# Shaping an antibody Fv against a frog phospholipase A2

The target is phospholipase A2 from Engystomops pustulosus, and the binder is an antibody Fv.

Target sequence: MVLEVLNRRVSDFNFYGCQCGFGFGRQIVDGIDRCCYELRCCMTPFRTDKCRPQEVSFYYTYRNGTITCDDEDKSGCARKSCECAREAVLCFMGQNFSNLNAKYFFLALCDRGRLPC

Starting design: VH: EVQLQESGPSLVKPSQTLSLTCSVTGDTEYVFFWSWIRKFPGNKLEYMGYIDFYGGTKYHPSLKSRISITRDTSKNQHYLQLSSVTTEDTATYYCANVAEGYWGEGTLVTVSA VL: DIVLTQSPATLSVTPGDSVSLSCRASQSVSKFLHWYQQKSHESPRLLIKYSSTLHSGIPSRFSGSGSGTDFTLSINSVETEDFGMYFCQQLLDYITTFGGGTKLEIK

Backbone model:
């Protein structure tokens, strides 16, 4: 989804701001970072030992600028994960990617702790 | 507070593989990058590369064909392997986190016949 | 490929003197420059983070300034324990680089 829609690898976000990647830090440094925060908060309520939203595979269709989640079980792990990912990608599309902020976490600029949802 | 300690052989023969271990203790919850740095005779420092929390690595271009950095999170250990060493690889080797300023004590490795 | 040039290579002073050490980058590194002290047979000790922020536990006689390409480490009233090597390090690249060092020695 991220590569196809944004022409970016997931790894381009691993150290972005404070909320992407690990999600450790109490800051939101820009719009991309806010999108990452919202993604984490979307996925947290349904994460269980049997549902790992960051690892689950899901089916989606990208056509005419529209992302459709195709998993039939609307309450299942794959469907919920796809819906969170879709919202995050749509959020990213409206934001400018900052190459400086892409290494914000690597530079140890984030305050310790985690921003609560 | 984080403590780092390098360990491994102090003498390596040319063409062999240099293998070092970094043992990490203390408050490691917020340490997400582990680096290897070496200091040559003459006080020149070279950043060799790092491994991150995801297991991703990035290496100095001049070492890319010979270096491997790996980890064992269950032991809080990180490893450096440098293959095909020559006498030019003689240096003091440090494990570190450069963003937070944590450095190990360093270990001198001599490469000689 | 960011080269850091430190000057002077050696600085001879008497305890009590105030000194400044220079680090010049081949291209802008913004504020992303650290200063280290390294004494013989010791590991590097972080003094200054991000050009001007004093690291925890470092005496207030140390200070840093600059941004972009020109950076200065200042030591107000050098003490005998301050003699040794001083390095700058840029952190703008993921593979960071170090300066060649300045040796601070007793006159």

Numbering is sequential along each chain rather than following an antibody scheme. Binder residues carry a VH or VL label, and unlabelled residues belong to the target.

The site combines helices and loops and is largely hydrophobic. One stretch of the target supplies N14, F15, G21, F22 and F24. Another runs from L100 to R112, with nonpolar F105, F106, L107, A108 and L109 between the positive charges of K103 and R112. At the start, VH covers the phenylalanines and reaches R112, while VL meets K103, F106 and the leucines.

Every structure and binding verdict here comes from computation, not experiment.

## VH at the phenylalanine patch and R112

The first variant, VH F33K + Y102H, is predicted to bind worse than the starting design. VH F33 in CDR-H1 originally rests against F15, F105 and F106, while VH Y102 in CDR-H3 only grazes R112. The variant cannot be placed reliably, so its contacts are unknown. Burying a charged lysine among aromatic rings is a plausible cost, though the two mutations are not separated.

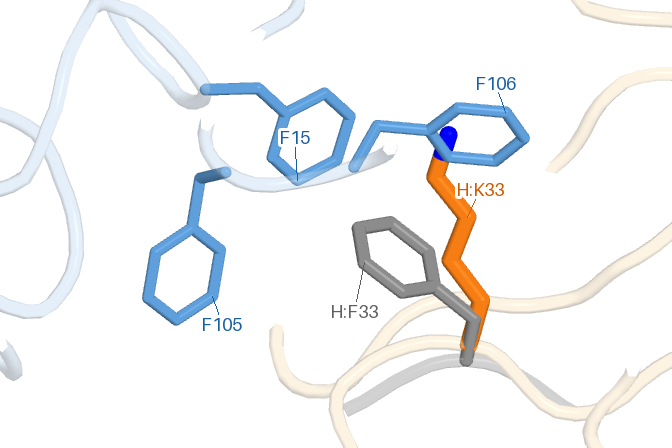
VH F33K, laid onto the earlier design's pose, with the old side chain in gray, the new one in orange and target F15, F105 and F106 in blue. Here and below, any dashes link polar atoms that lie close in one sampled model; the text counts only contacts that most of the models share.

VH Y30N + VH F33V + VL Y50D also comes out behind in the prediction. Besides shrinking VH F33, it removes the VH Y30 ring from F24 and R112. It also replaces VL Y50, which lies against L109 and hydrogen-bonds to the L107 backbone. No dependable pose emerges, perhaps because the smaller, mostly polar replacements cover this greasy surface poorly. The starting design remains the running best.

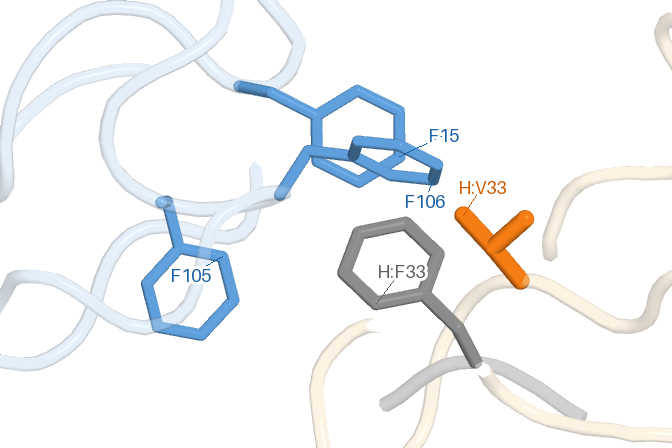
VH F33V beside target F15, F105 and F106.

VH A99S, in CDR-H3, is predicted to strengthen binding and becomes the running best. The alanine brushes F106, L107 and A108, and the serine brushes only A108, which explains little. Nearby, the salt bridge to R112 passes from VH D27 to VH E100, VL F32 gains L109, and VH F33 loses F105. The added hydroxyl may act indirectly, by changing how the loops settle.

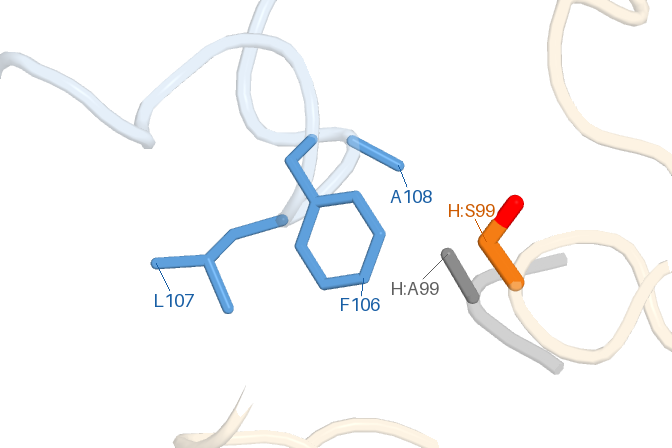
VH A99S with target F106, L107 and A108.

With VH Y54F + VH E100Y + VL T96V, the Fv is expected to be a stronger binder, and all three mutations carry forward. Lacking the hydroxyl, VH F54 gives up a hydrogen bond to the F22 backbone but stays against N14, G21 and F22. VH Y100 trades the R112 salt bridge for packing against A108, and VL V96 just reaches F106, where threonine has no lasting contact.

Elsewhere, VH Y30 now hydrogen-bonds to R112, VH S99 hydrogen-bonds to the F106 backbone, and VL L91 meets L107. Added nonpolar contact and these new bonds may outweigh the losses, but no single mutation can take the credit.

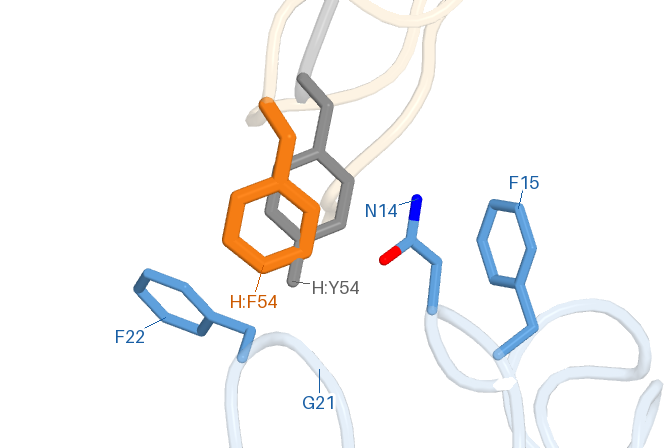
VH Y54F near target N14, F15, G21 and F22.

## VL around L107

VL F32S + L91F is predicted to bind far worse and is dropped. In the running best, VL F32 in CDR-L1 covers L107 and L109, and VL L91 in CDR-L3 also presses on L107. The variant has no trustworthy pose. Serine probably leaves the leucines uncovered, and the bulkier phenylalanine may crowd its neighbours; either could be responsible.

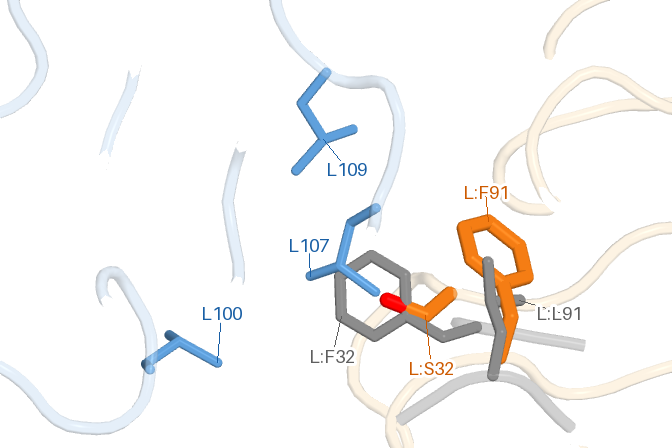
VL F32S + L91F with target L100, L107 and L109.

On its own, VL L91I is predicted to be harmless, with no clear gain. Isoleucine contacts L107 as leucine does, suggesting that this spot accepts different branching in a nonpolar side chain of the same size. The running best keeps leucine.

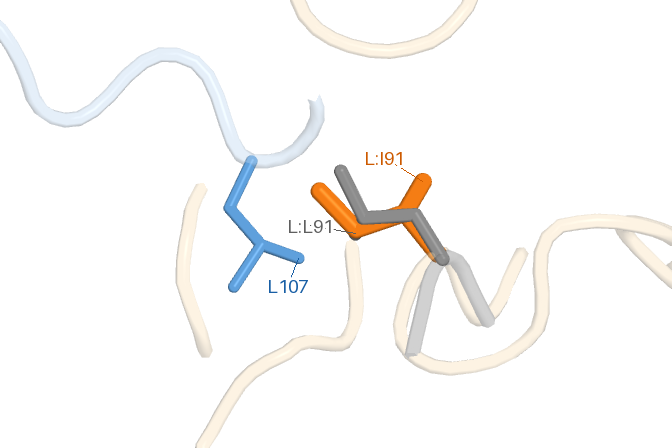
VL L91I next to target L107.

## The loops facing F15, F22 and the helix around F106

VH F32P + VL S30R comes out ahead in the prediction and becomes the running best. VH F32 spans F22, F24 and F105, whereas the compact proline sits against F15 and F105. VL R30 lightly touches L100, where serine has no stable partner. VH S99 gains L107, while VL Y94 loses contact with F15 and a hydrogen bond to the A102 backbone. Proline restricts the backbone and may hold CDR-H1 in a suitable shape, though this pair does not isolate its effect.

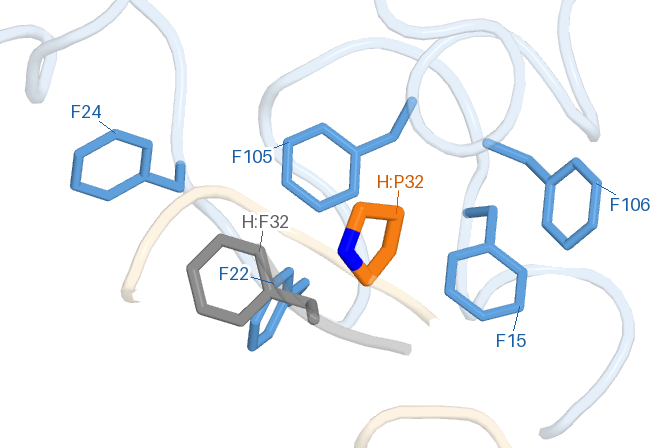
VH F32P among target F15, F22, F24, F105 and F106.

Adding VH V31L + F53Y is predicted to be helpful, and both mutations are kept. VH L31 skims F22, as the valine does. In CDR-H2, VH Y53 retains the ring's contact with F22 and adds F15. VH F33 regains F15 and F105, although VH P32 loses F105, VH Y50 loses F106 and VH S99 loses L107. The benefit may come from aromatic rings fitting more closely around F15.

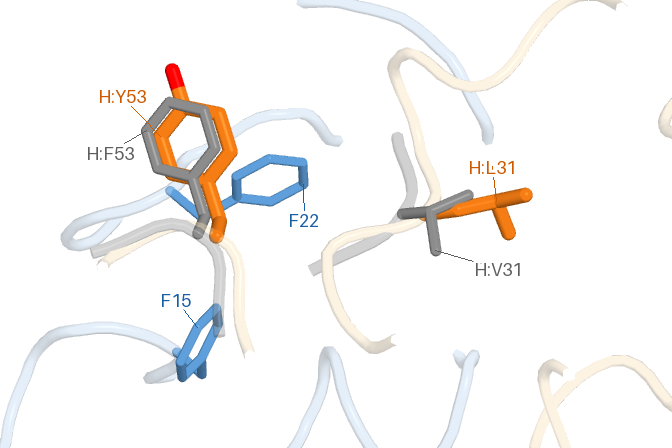
VH V31L + F53Y with target F15 and F22.

VL F32L + Y94S is expected to be a much weaker binder, so the running best stands. VL L32 still reaches L107 but misses L109. VL Y94 lies along K103 and F106, which serine scarcely reaches. VL L91 also loses L107, while VH Y50 picks up F106. Both mutations remove broad rings, and the reduced cover of hydrophobic surface probably accounts for the drop.

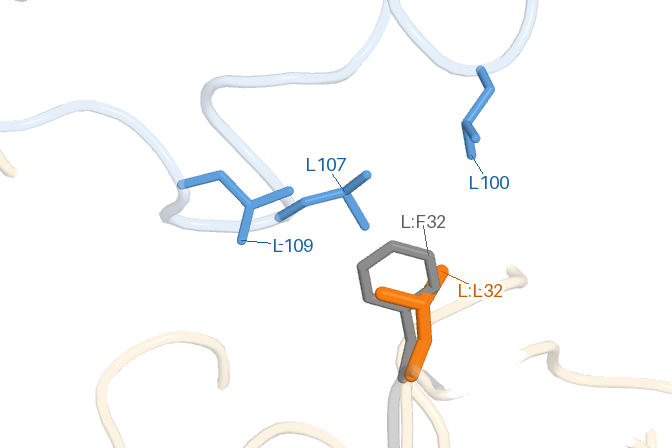
VL F32L beside target L100, L107 and L109.

VH F33N + D52T is predicted to weaken binding greatly and is set aside. VH F33 nestles among F15, F105 and F106, whereas asparagine keeps only a faint contact with F106. VH D52 lies against F15, but its replacement meets F22 instead. The pose shifts, taking VH P32 off F22 and VH Y53 off both F15 and F22. Lysine, valine and asparagine at VH 33 all appear in losing variants, which suggests a need for the ring, though each comes with other mutations.

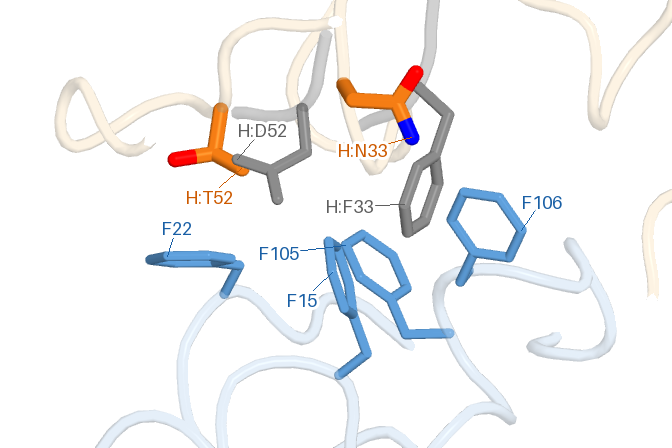
VH F33N + D52T with target F15, F22, F105 and F106.

For VH D52E + F54Y, predicted binding is about the same, and the running best is unchanged. The longer glutamate preserves both the charge and the F15 contact. Tyrosine keeps N14 and F15 and restores the hydrogen bond to the F22 backbone, but gives up packing against G21 and F22. VH F33 also loses F105. These changes may roughly cancel, which cautions against crediting the earlier gain to VH Y54F alone.

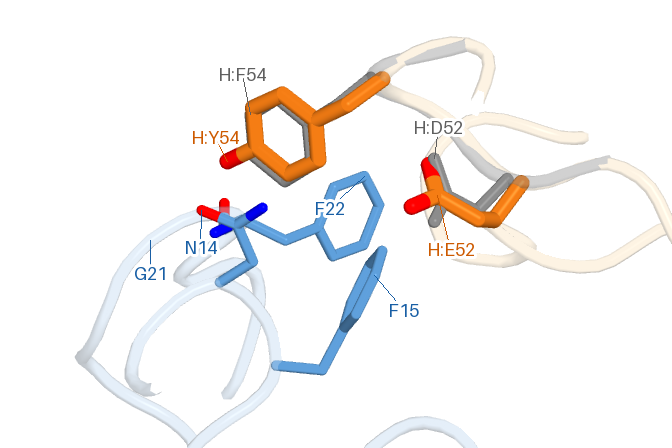
VH D52E + F54Y near target N14, F15, G21 and F22.

## The rim at F24 and R112

VH D27S + E29I falls far behind in the prediction and is not kept. In CDR-H1, VH D27 grazes R112 and VH E29 leans on F24, and neither replacement holds a steady contact. VH Y53 also loses F15 and VH F54 loses G21, although VH P32 gains F105. Removing two acidic groups may reduce attraction to R112 or reshape the loop. Being hydrophobic is not enough to bring the isoleucine onto F24.

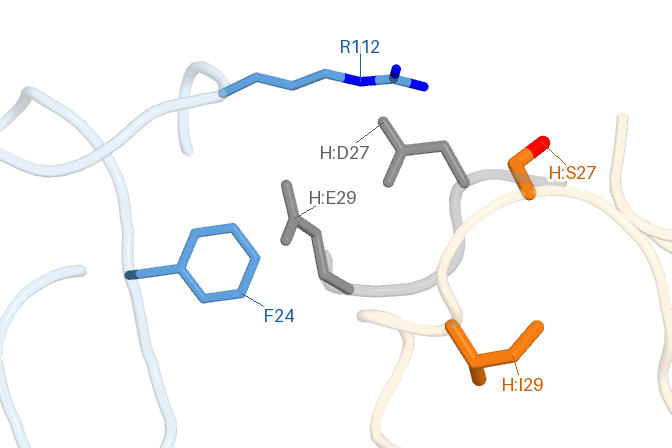
VH D27S + E29I with target F24 and R112.

## CDR-L3 along K103 to L107

VL L91T is predicted to be harmful, so leucine stays. Where leucine sits firmly against L107, threonine only brushes F106 and L107, while VH Y50 gains F106. Threonine branches like the tolerated isoleucine, so its shorter reach and polar hydroxyl are the likelier problems.

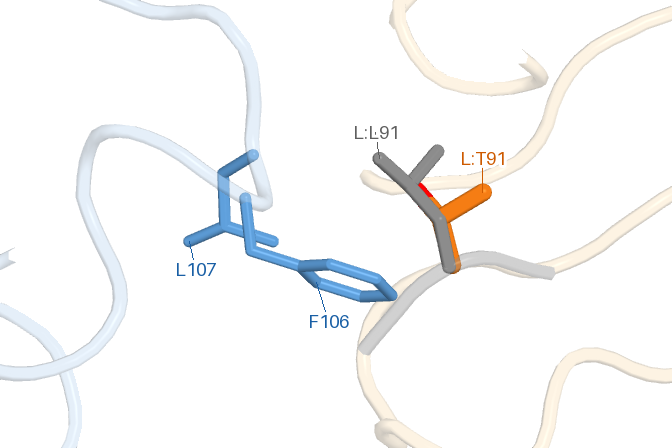
VL L91T beside target F106 and L107.

The single mutation VL D93L gives a variant predicted to bind far worse, and it is discarded. Aspartate makes only glancing contact with K103 and F106, and leucine with K103 alone. So small a difference does not explain the outcome. The acid may attract K103 from a distance or support the shape of CDR-L3.

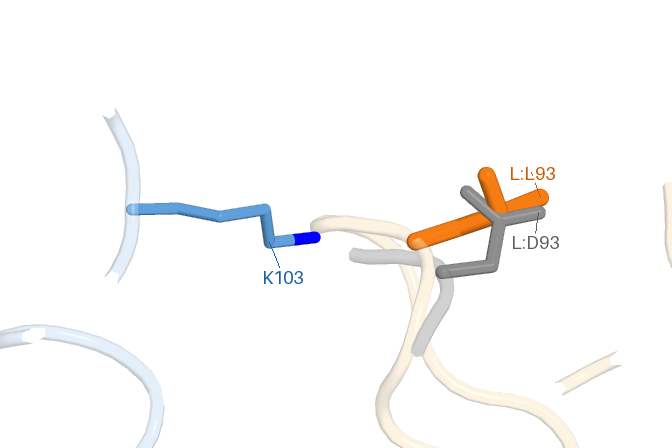
VL D93L next to target K103.

## CDR-H1 and CDR-H3 over the phenylalanines

VH P32Y + S99A is expected to be a far weaker binder, and neither mutation is adopted. Tyrosine keeps proline's contacts with F15 and F22 and adds F105, but VH F33 loses F105, and VH D52 and VH Y53 lose F15. Alanine cannot make serine's hydrogen bond to the F106 backbone and merely skims F106, L107 and A108. VH Y50 gains F106. Both crowding by the new ring and the missing bond could contribute.

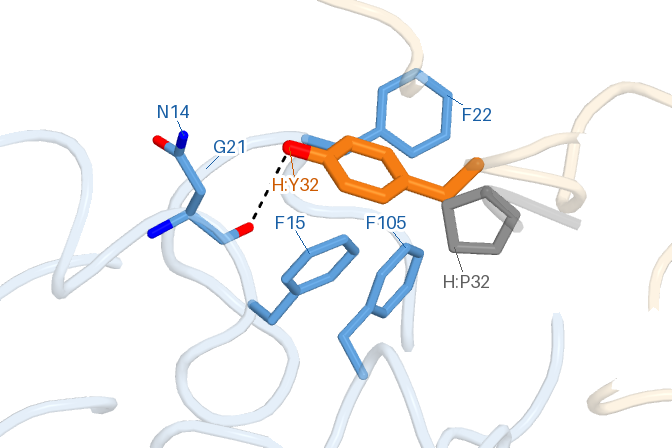
VH P32Y among target N14, F15, G21, F22 and F105.

VH P32F, which restores the starting residue, is predicted to weaken binding, so proline is retained. Phenylalanine keeps F15 and exchanges F22 for F24 and F105. Meanwhile VH E29 loses F24, VH F33 loses F105 and VH Y53 loses F15. This isolated change supports proline's contribution. With either phenylalanine or tyrosine here, the ring seems to make its contacts at its neighbours' expense.

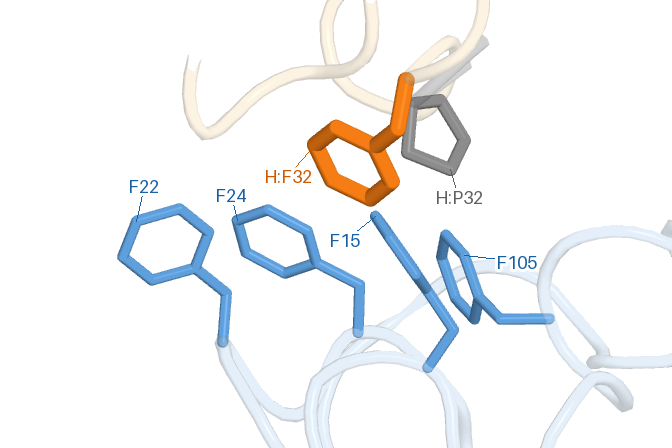
VH P32F with target F15, F22, F24 and F105.

## The whole interface

The overall best design carries VH V31L + F32P + F53Y + Y54F + A99S + E100Y and VL S30R + T96V. It is predicted to bind far better than the start, and its interface is modelled with confidence.

Final design: VH: EVQLQESGPSLVKPSQTLSLTCSVTGDTEYLPFWSWIRKFPGNKLEYMGYIDYFGGTKYHPSLKSRISITRDTSKNQHYLQLSSVTTEDTATYYCANVSYGYWGEGTLVTVSA VL: DIVLTQSPATLSVTPGDSVSLSCRASQSVRKFLHWYQQKSHESPRLLIKYSSTLHSGIPSRFSGSGSGTDFTLSINSVETEDFGMYFCQQLLDYIVTFGGGTKLEIK

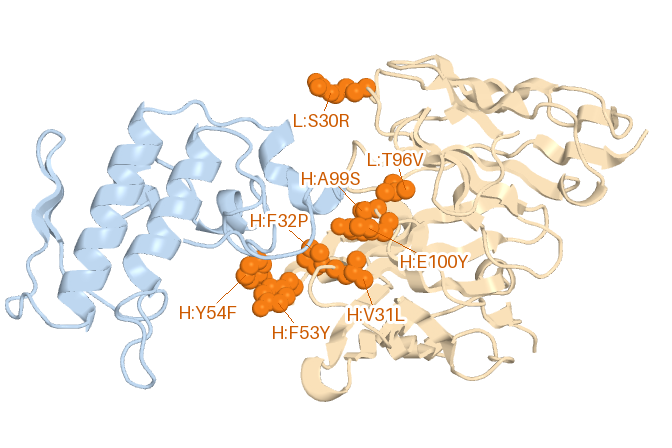
The final complex, with the target in pale blue, the binder in pale orange and side chains that differ from the start as orange spheres.

Over the target's phenylalanines, the predictions favor aromatic rings arranged around a compact proline at VH 32. VH F33 meets F15, F105 and F106, rings at VH 53 and VH 54 cover F15 and F22, and VH Y30 reaches F24 and R112. In CDR-H3, they favor a small hydroxyl at VH 99 for the F106 backbone, alongside VH Y100 against A108.

On VL, they favor rings at VL 32 and VL 50 beside L107 and L109, leucine or isoleucine at VL 91, and tyrosine at VL 94 along K103 and F106. The ring preferences on both chains rest on combined mutations, so they are less certain individually.

The predictions argue against small or charged replacements for these rings, a bulky ring at VH 32, and a short polar residue at VL 91. They also favor keeping the acids at VL D93 and the VH D27 and VH E29 pair, however modest their contacts look.